Client: My target is small ribosomal subunit protein bS20 from Acaryochloris marina: MANIKSAKKRILIAERNRLQNKAYKSAIKTFTKRFQAAVDDYKSNPSDDQLAAIQNEMSVTYSKIDKAVKVGVFHRNTGARKKAGLARILKAAT

My starting nanobody is: QVQLVESGGGLVQAGGSLRLSCAASGSLSSDSIIGWYRQAPGKQRELVAAILLRGPAVYADSVKGRFTLSRDNAKNTVYLQMNSLKPEDTAVYYCNVMDPPQYWGQGTQVTVSS

The two are predicted to dock like this:
Amino acid sequence: MANIKSAKKRILIAERNRLQNKAYKSAIKTFTKRFQAAVDDYKSNPSDDQLAAIQNEMSVTYSKIDKAVKVGVFHRNTGARKKAGLARILKAAT
Amino acid sequence: QVQLVESGGGLVQAGGSLRLSCAASGSLSSDSIIGWYRQAPGKQRELVAAILLRGPAVYADSVKGRFTLSRDNAKNTVYLQMNSLKPEDTAVYYCNVMDPPQYWGQGTQVTVSS
């Protein structure tokens, strides 16, 4: 099928951008850890300032996930799943 | 937006070392991924190393073990220490925030003679 050429091009792009993928995945892992730490801090000492900190970390993490999907690091379904996970954590803590 | 300016390039013999600097003209946020790229004549620009500010660095296989990223948060500067340089490392080196769209400056020339 004509799509074999498109699939091979996608594989080549991913191989050329392997370092970019690793950088984004590492960044998202780091941001997710910061988000979790902000949630844990809120649980220990609830305040409007701590809630604002959680929302800021969530926004930064969402933005990086979206950029990672846009550049091809994750499939959109993977991006959506990662965002849903963050939302569940926030909902459970508030 | 943060603007990044490269410096520290030059001519060096094979096996030698250079340290490149990537200085920010604004505040680097903790969510910035800084990439070092290089472009040799007639070749595609390639990412050789990247670092999340206050996070781990990642390296292309062709430079792993020879190149080291570090950062000086007080000076808003990222360094690329290049050791055991080879003629194949000859290129213009650029740093930038990896998120699109990327804006490219003039870079810094690294020339490795054999």

Where does it sit?

Consultant: On a helical surface running from target Leu19 through Ala23, Tyr24 and Ala27 to Phe31, beside target Lys64, Lys67 and Val71. Numbering is sequential along each chain, without an antibody scheme. The structures, and every verdict on binding, are computed rather than measured. Each candidate is compared with the parent, the best design so far.

Client: How do Asp99 to Glu and Pro100 to Gly together change affinity?

Consultant: They are predicted to lower it sharply. In CDR3, Asp99 hydrogen-bonds to target Tyr24 and forms salt bridges with target Lys64 and Lys67, while Pro100 rests on target Val71. The candidate has no reliable pose. A longer acid or a looser loop could be responsible.

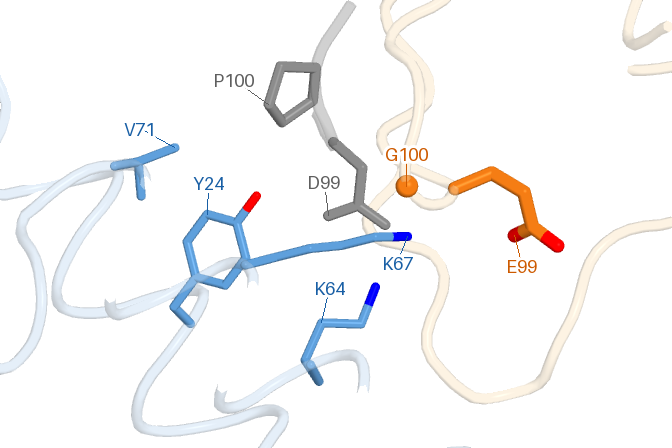
Asp99 to Glu and Pro100 to Gly on the parent's pose, with old side chains gray, new ones orange, and target Tyr24, Lys64, Lys67 and Val71 blue. Only one of the repeated predictions is pictured each time, with dashes for its possible hydrogen bonds; only those that persist from model to model count as bonds in the text.

Client: I'm considering ordering Ile33 to Ser. Does it bind better or worse than the parent?

Consultant: Far worse, by prediction. Ile33 in CDR1 covers target Ala23, Tyr24 and Ala27, and with serine no convincing complex emerges. A small polar group probably leaves that hydrophobic patch uncovered.

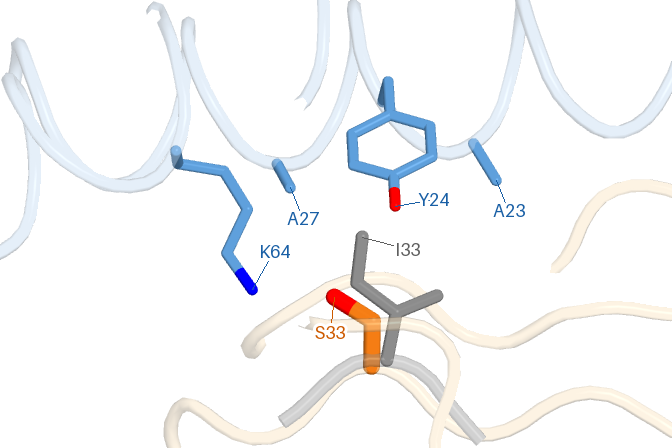
Ile33 to Ser on the parent's pose, near target Ala23, Tyr24 and Ala27.

Client: Is complex formation favoured or disfavoured by Asp99 to Trp?

Consultant: Neither; predicted binding is about the same, so the parent stays. The pose differs, however: the aspartate's polar contacts go, and tryptophan lies against target Ile13 and Arg16. That says little about whether it fits the original arrangement.

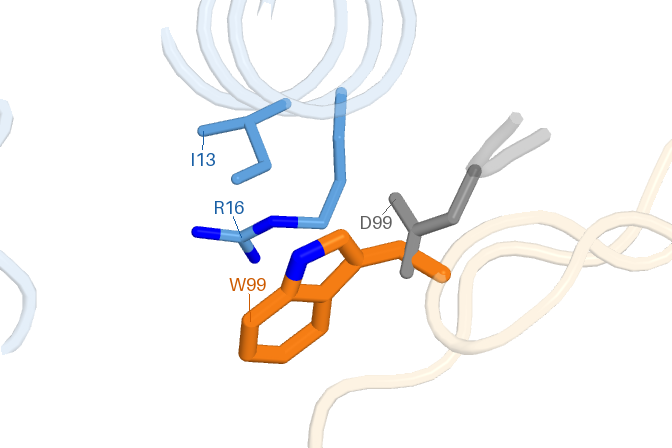
Asp99 to Trp by target Ile13 and Arg16, with the parent laid onto the new pose.

Client: If we swap in Leu52 to Arg and Tyr59 to Arg, does the binder hold on differently?

Consultant: Yes, its modelled hold is much weaker. In CDR2, Leu52 lies on target Ala27, Thr30 and Phe31, while Tyr59 grazes target Leu19. The candidate cannot be placed reliably. Two added positive charges may suit this basic target poorly.

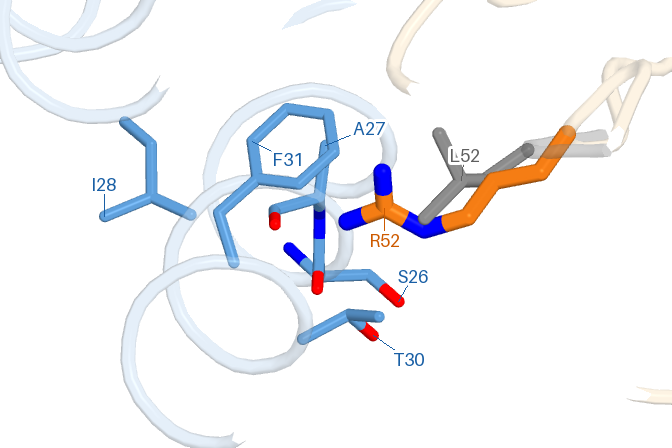
Leu52 to Arg on the parent's pose, near target Ala27, Thr30 and Phe31.

Client: Does the Asp31 to Leu candidate lose affinity?

Consultant: Yes, a large loss is predicted. Asp31 in CDR1 touches target Phe31 and Val60 and has a backbone hydrogen bond to target Lys64. Leucine yields no dependable pose, suggesting that an acid is useful near the target's lysines.

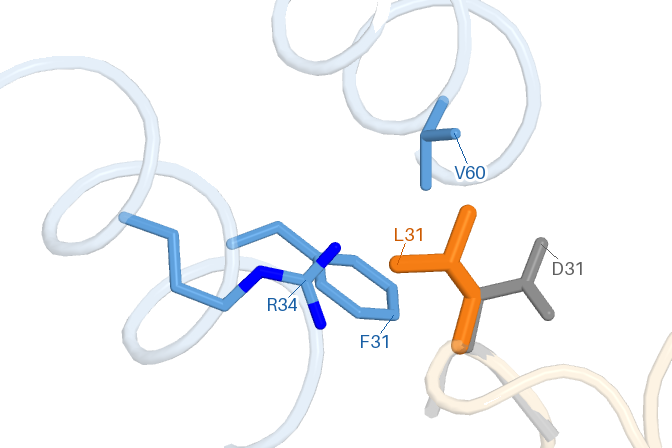
Asp31 to Leu on the parent's pose, near target Phe31, Arg34 and Val60.

Client: Suppose Pro56 to Ile and Met98 to Tyr were introduced. What happens to binding?

Consultant: It is expected to weaken greatly. Pro56 in CDR2 only brushes target Ser26 and Thr30, whereas Met98 in CDR3 sits against target Gln20 and Ala23. No clear placement remains. The rigid ring might crowd the helix, but either substitution could be at fault.

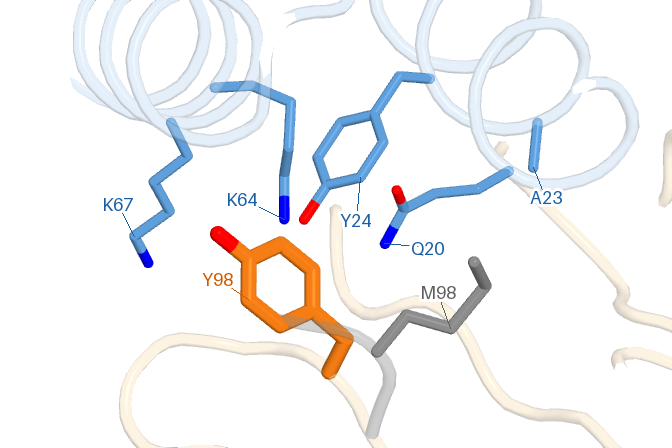
Met98 to Tyr on the parent's pose, near target Gln20, Ala23 and Tyr24.

Client: How does Leu52 to Tyr change affinity?

Consultant: Predicted affinity falls steeply. Leucine's fit against target Ala27, Thr30 and Phe31 gives way to an uncertain pose. I infer that there is too little room for an aromatic ring.

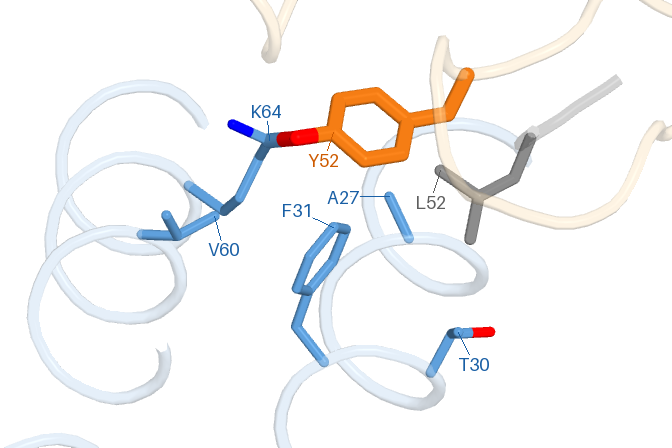
Leu52 to Tyr with target Ala27, Thr30 and Phe31.

Client: Would Tyr59 to Leu bind better or worse, if I ordered it?

Consultant: About the same, by prediction, so it isn't kept. Tyrosine skims target Leu19, and leucine skims target Arg18 and Leu19, which suggests a peripheral position. Elsewhere, binder Leu47, Val58 and Asp99 lose their respective interactions with target Gln20, Ala23 and the charge of Lys67, without evident cost.

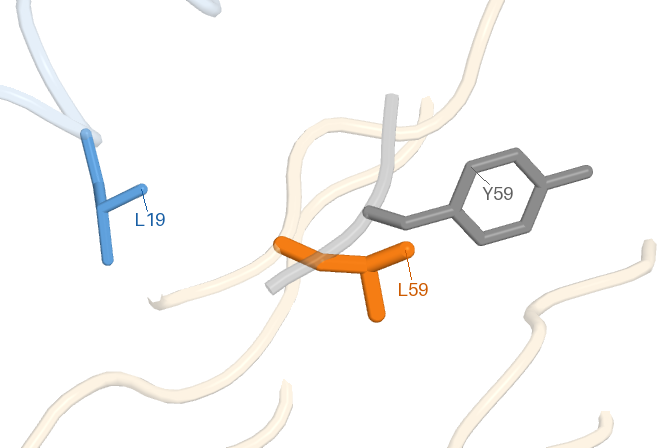
Tyr59 to Leu beside target Leu19.

Client: Does Ile33 to Lys favour or disfavour the complex?

Consultant: It strongly disfavours it in the predictions. Isoleucine's seat on target Ala23, Tyr24 and Ala27 is replaced by no trustworthy arrangement. Taken with serine, this suggests the position needs a hydrophobic side chain.

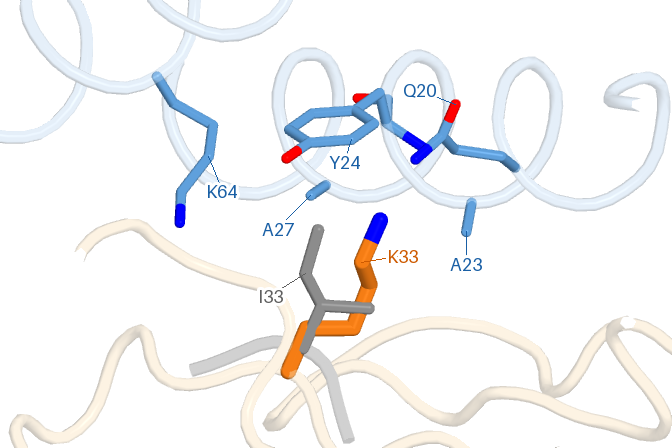
Ile33 to Lys on the parent's pose, near target Ala23, Tyr24, Ala27 and Lys64.

Client: With Ser30 to Asp and Leu52 to Ile, does the binder hold on differently?

Consultant: Not really; the computed hold is similar, and the parent stays. Ser30 in CDR1 has no consistent partner, while aspartate forms a salt bridge with target Arg34. Isoleucine keeps leucine's contacts with target Ala27, Thr30 and Phe31. An added salt bridge need not bring a net gain.

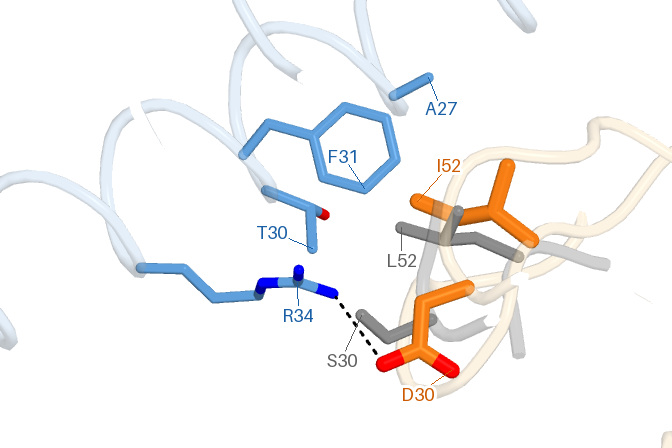
Ser30 to Asp and Leu52 to Ile with target Ala27, Thr30, Phe31 and Arg34.

Client: Does Asp31 to Leu with Met98 to Asn lose affinity?

Consultant: Yes, predicted affinity drops. The parent's Asp31 meets target Phe31, Val60 and Lys64, and its Met98 meets target Gln20 and Ala23; the candidate has no settled pose. The drop is smaller than for Asp31 to Leu alone, which the contacts don't explain.

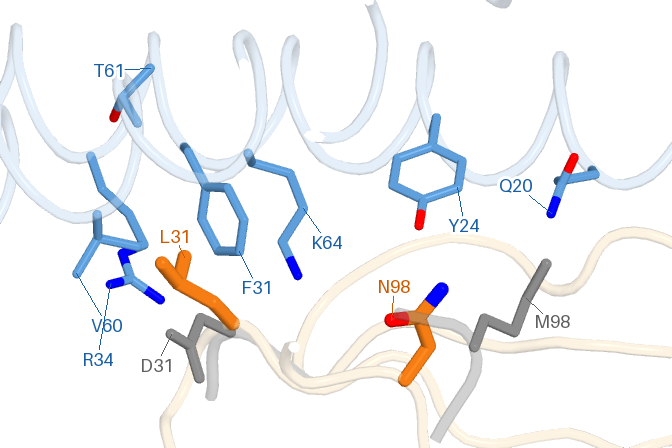
Asp31 to Leu and Met98 to Asn on the parent's pose, near target Gln20, Tyr24, Phe31 and Val60.

Client: Suppose we introduce Met98 to Ser. What happens?

Consultant: Binding is expected to weaken severely. Methionine reaches target Gln20 and Ala23, but with serine the binder finds no credible position. Serine is probably too short and polar to replace that packing.

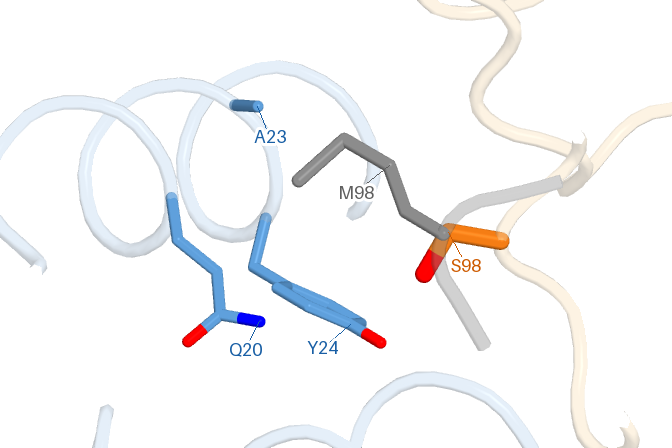
Met98 to Ser on the parent's pose, near target Gln20, Ala23 and Tyr24.

Client: How does Pro56 to Gly change affinity?

Consultant: It is predicted to raise it greatly, and this candidate becomes the parent. Proline's faint touch on target Ser26 and Thr30 disappears, and glycine makes no lasting contact. However, binder Met98 gains packing and a backbone hydrogen bond with target Tyr24. A more flexible CDR2 may let the whole binder settle better.

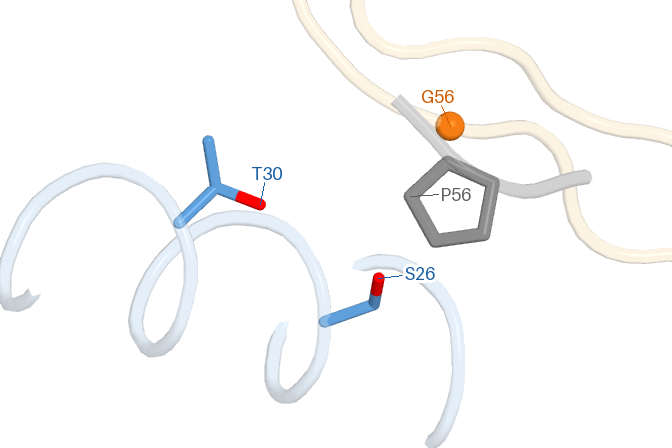
Pro56 to Gly beside target Ser26 and Thr30.

Client: I'm weighing an order for Val58 to Ile with Asp99 to Gly. Better or worse than this parent?

Consultant: Much worse, as modelled. Val58 in CDR2 nestles against target Leu19, Lys22 and Ala23, and Asp99 engages target Tyr24, Lys64 and Lys67. The candidate's placement is unresolved. Losing the acid is a plausible cause, though added bulk at 58 may contribute.

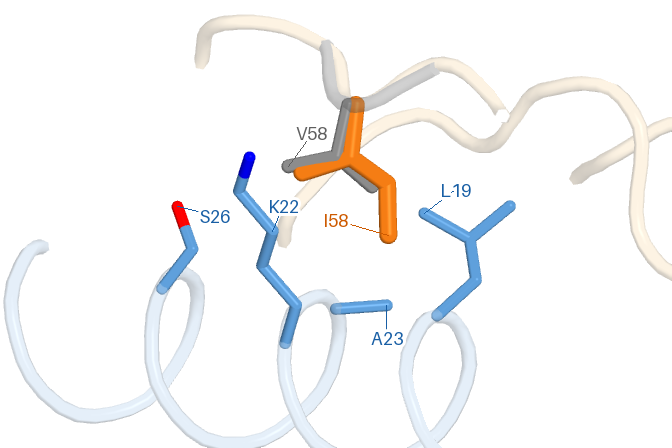
Val58 to Ile on the parent's pose, near target Leu19, Lys22 and Ala23.

Client: Is the complex favoured or disfavoured by Arg54 to Asn with Pro100 to Arg?

Consultant: Heavily disfavoured, by prediction. Arg54 in CDR2 sits near the like charge of target Arg34; asparagine only grazes target Thr30, Phe31 and Arg34. Arg100 loses proline's contact with target Val71. Binder Asp31 gains a salt bridge to target Lys64, but binder Met98 and Asp99 lose their hydrogen bonds to target Tyr24. Disturbing CDR3 may outweigh any relief of repulsion.

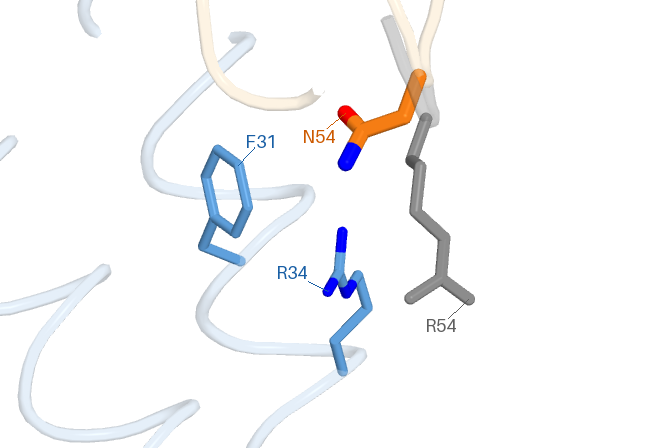
Arg54 to Asn beside target Phe31 and Arg34.

Client: If we swap in Asp31 to Glu, does the hold change?

Consultant: Yes, it is predicted to weaken. Glutamate keeps target Phe31 and adds a backbone hydrogen bond to target Lys64, but leaves target Val60, and binder Met98 loses its hydrogen bond to target Tyr24. Length seems to matter as well as charge.

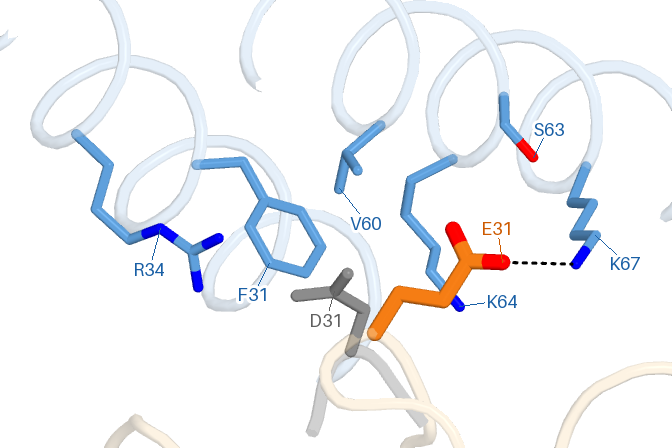
Asp31 to Glu with target Phe31, Val60 and Lys64.

Client: Does Asp99 to Lys lose affinity?

Consultant: Yes, the computed loss is large. Aspartate hydrogen-bonds to target Tyr24 and pairs with target Lys64; lysine leaves the pose undetermined. Repulsion from target Lys64 and Lys67 is a likely reason.

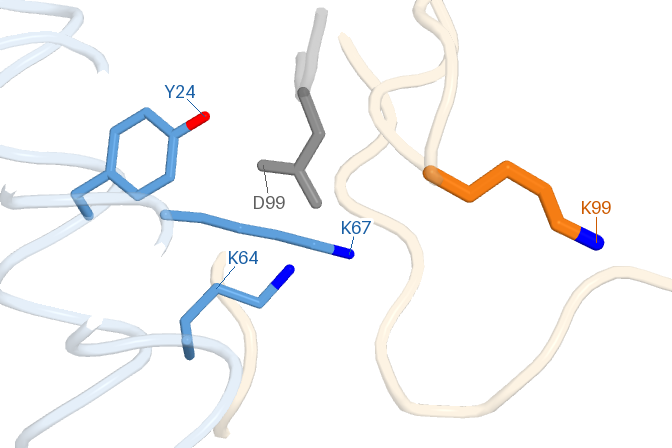
Asp99 to Lys on the parent's pose, near target Tyr24, Lys64 and Lys67.

Client: Suppose Leu52 to Ala and Met98 to Leu were introduced. What happens to binding?

Consultant: It is predicted to improve, and both substitutions are kept. Ala52 gives up target Thr30 and Phe31 and just brushes Ala27. Leu98 packs only on target Tyr24, without methionine's backbone hydrogen bond. Meanwhile binder Asp31 trades target Val60 for a hydrogen bond to target Ser63 and a salt bridge with target Lys64. Shorter side chains may let CDR1 seat better, but neither substitution can take the credit alone.

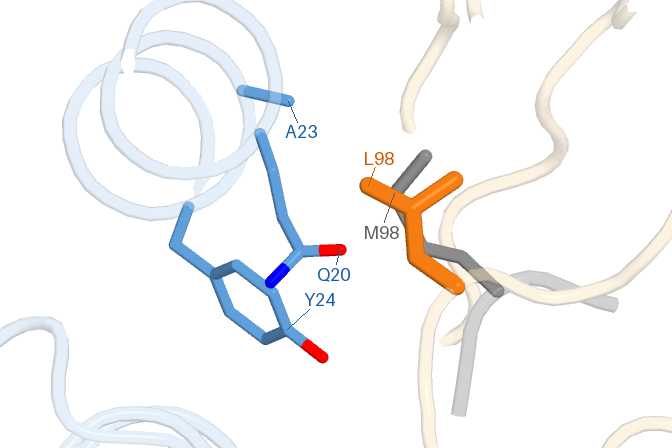
Met98 to Leu with target Gln20, Ala23 and Tyr24.

Client: Which design comes out best overall?

Consultant: The one carrying Leu52 to Ala, Pro56 to Gly and Met98 to Leu. It is predicted to bind far better than the start, with moderate confidence in its interface. Its sequence is: QVQLVESGGGLVQAGGSLRLSCAASGSLSSDSIIGWYRQAPGKQRELVAAIALRGGAVYADSVKGRFTLSRDNAKNTVYLQMNSLKPEDTAVYYCNVLDPPQYWGQGTQVTVSS

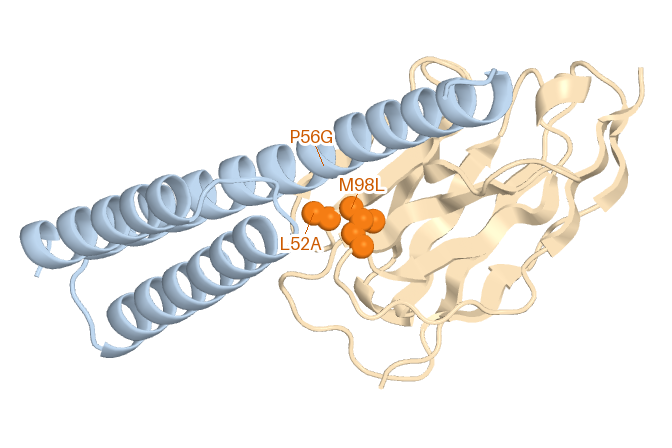
The final complex, target pale blue and binder pale orange, with side chains that differ from the start as orange spheres.

Client: What does this target want from a binder?

Consultant: The predictions favour hydrophobic packing along the helix, with short acids facing the lysines. Binder Ile33 covers target Ala23, Tyr24 and Ala27; binder Leu47 and Val58 cover target Leu19; binder Leu98 meets target Tyr24; and binder Pro100 rests on target Val71. Binder Asp31 and Asp99 both pair with target Lys64 and Lys67, and Asp99 also hydrogen-bonds to target Tyr24.

In CDR2, they favour glycine at 56 and accept aliphatic side chains at 52, including alanine alongside Leu98. They argue against polar or charged residues at 33, tyrosine at 52, serine at 98, lysine at 99, and replacing Asp31 with leucine or even glutamate.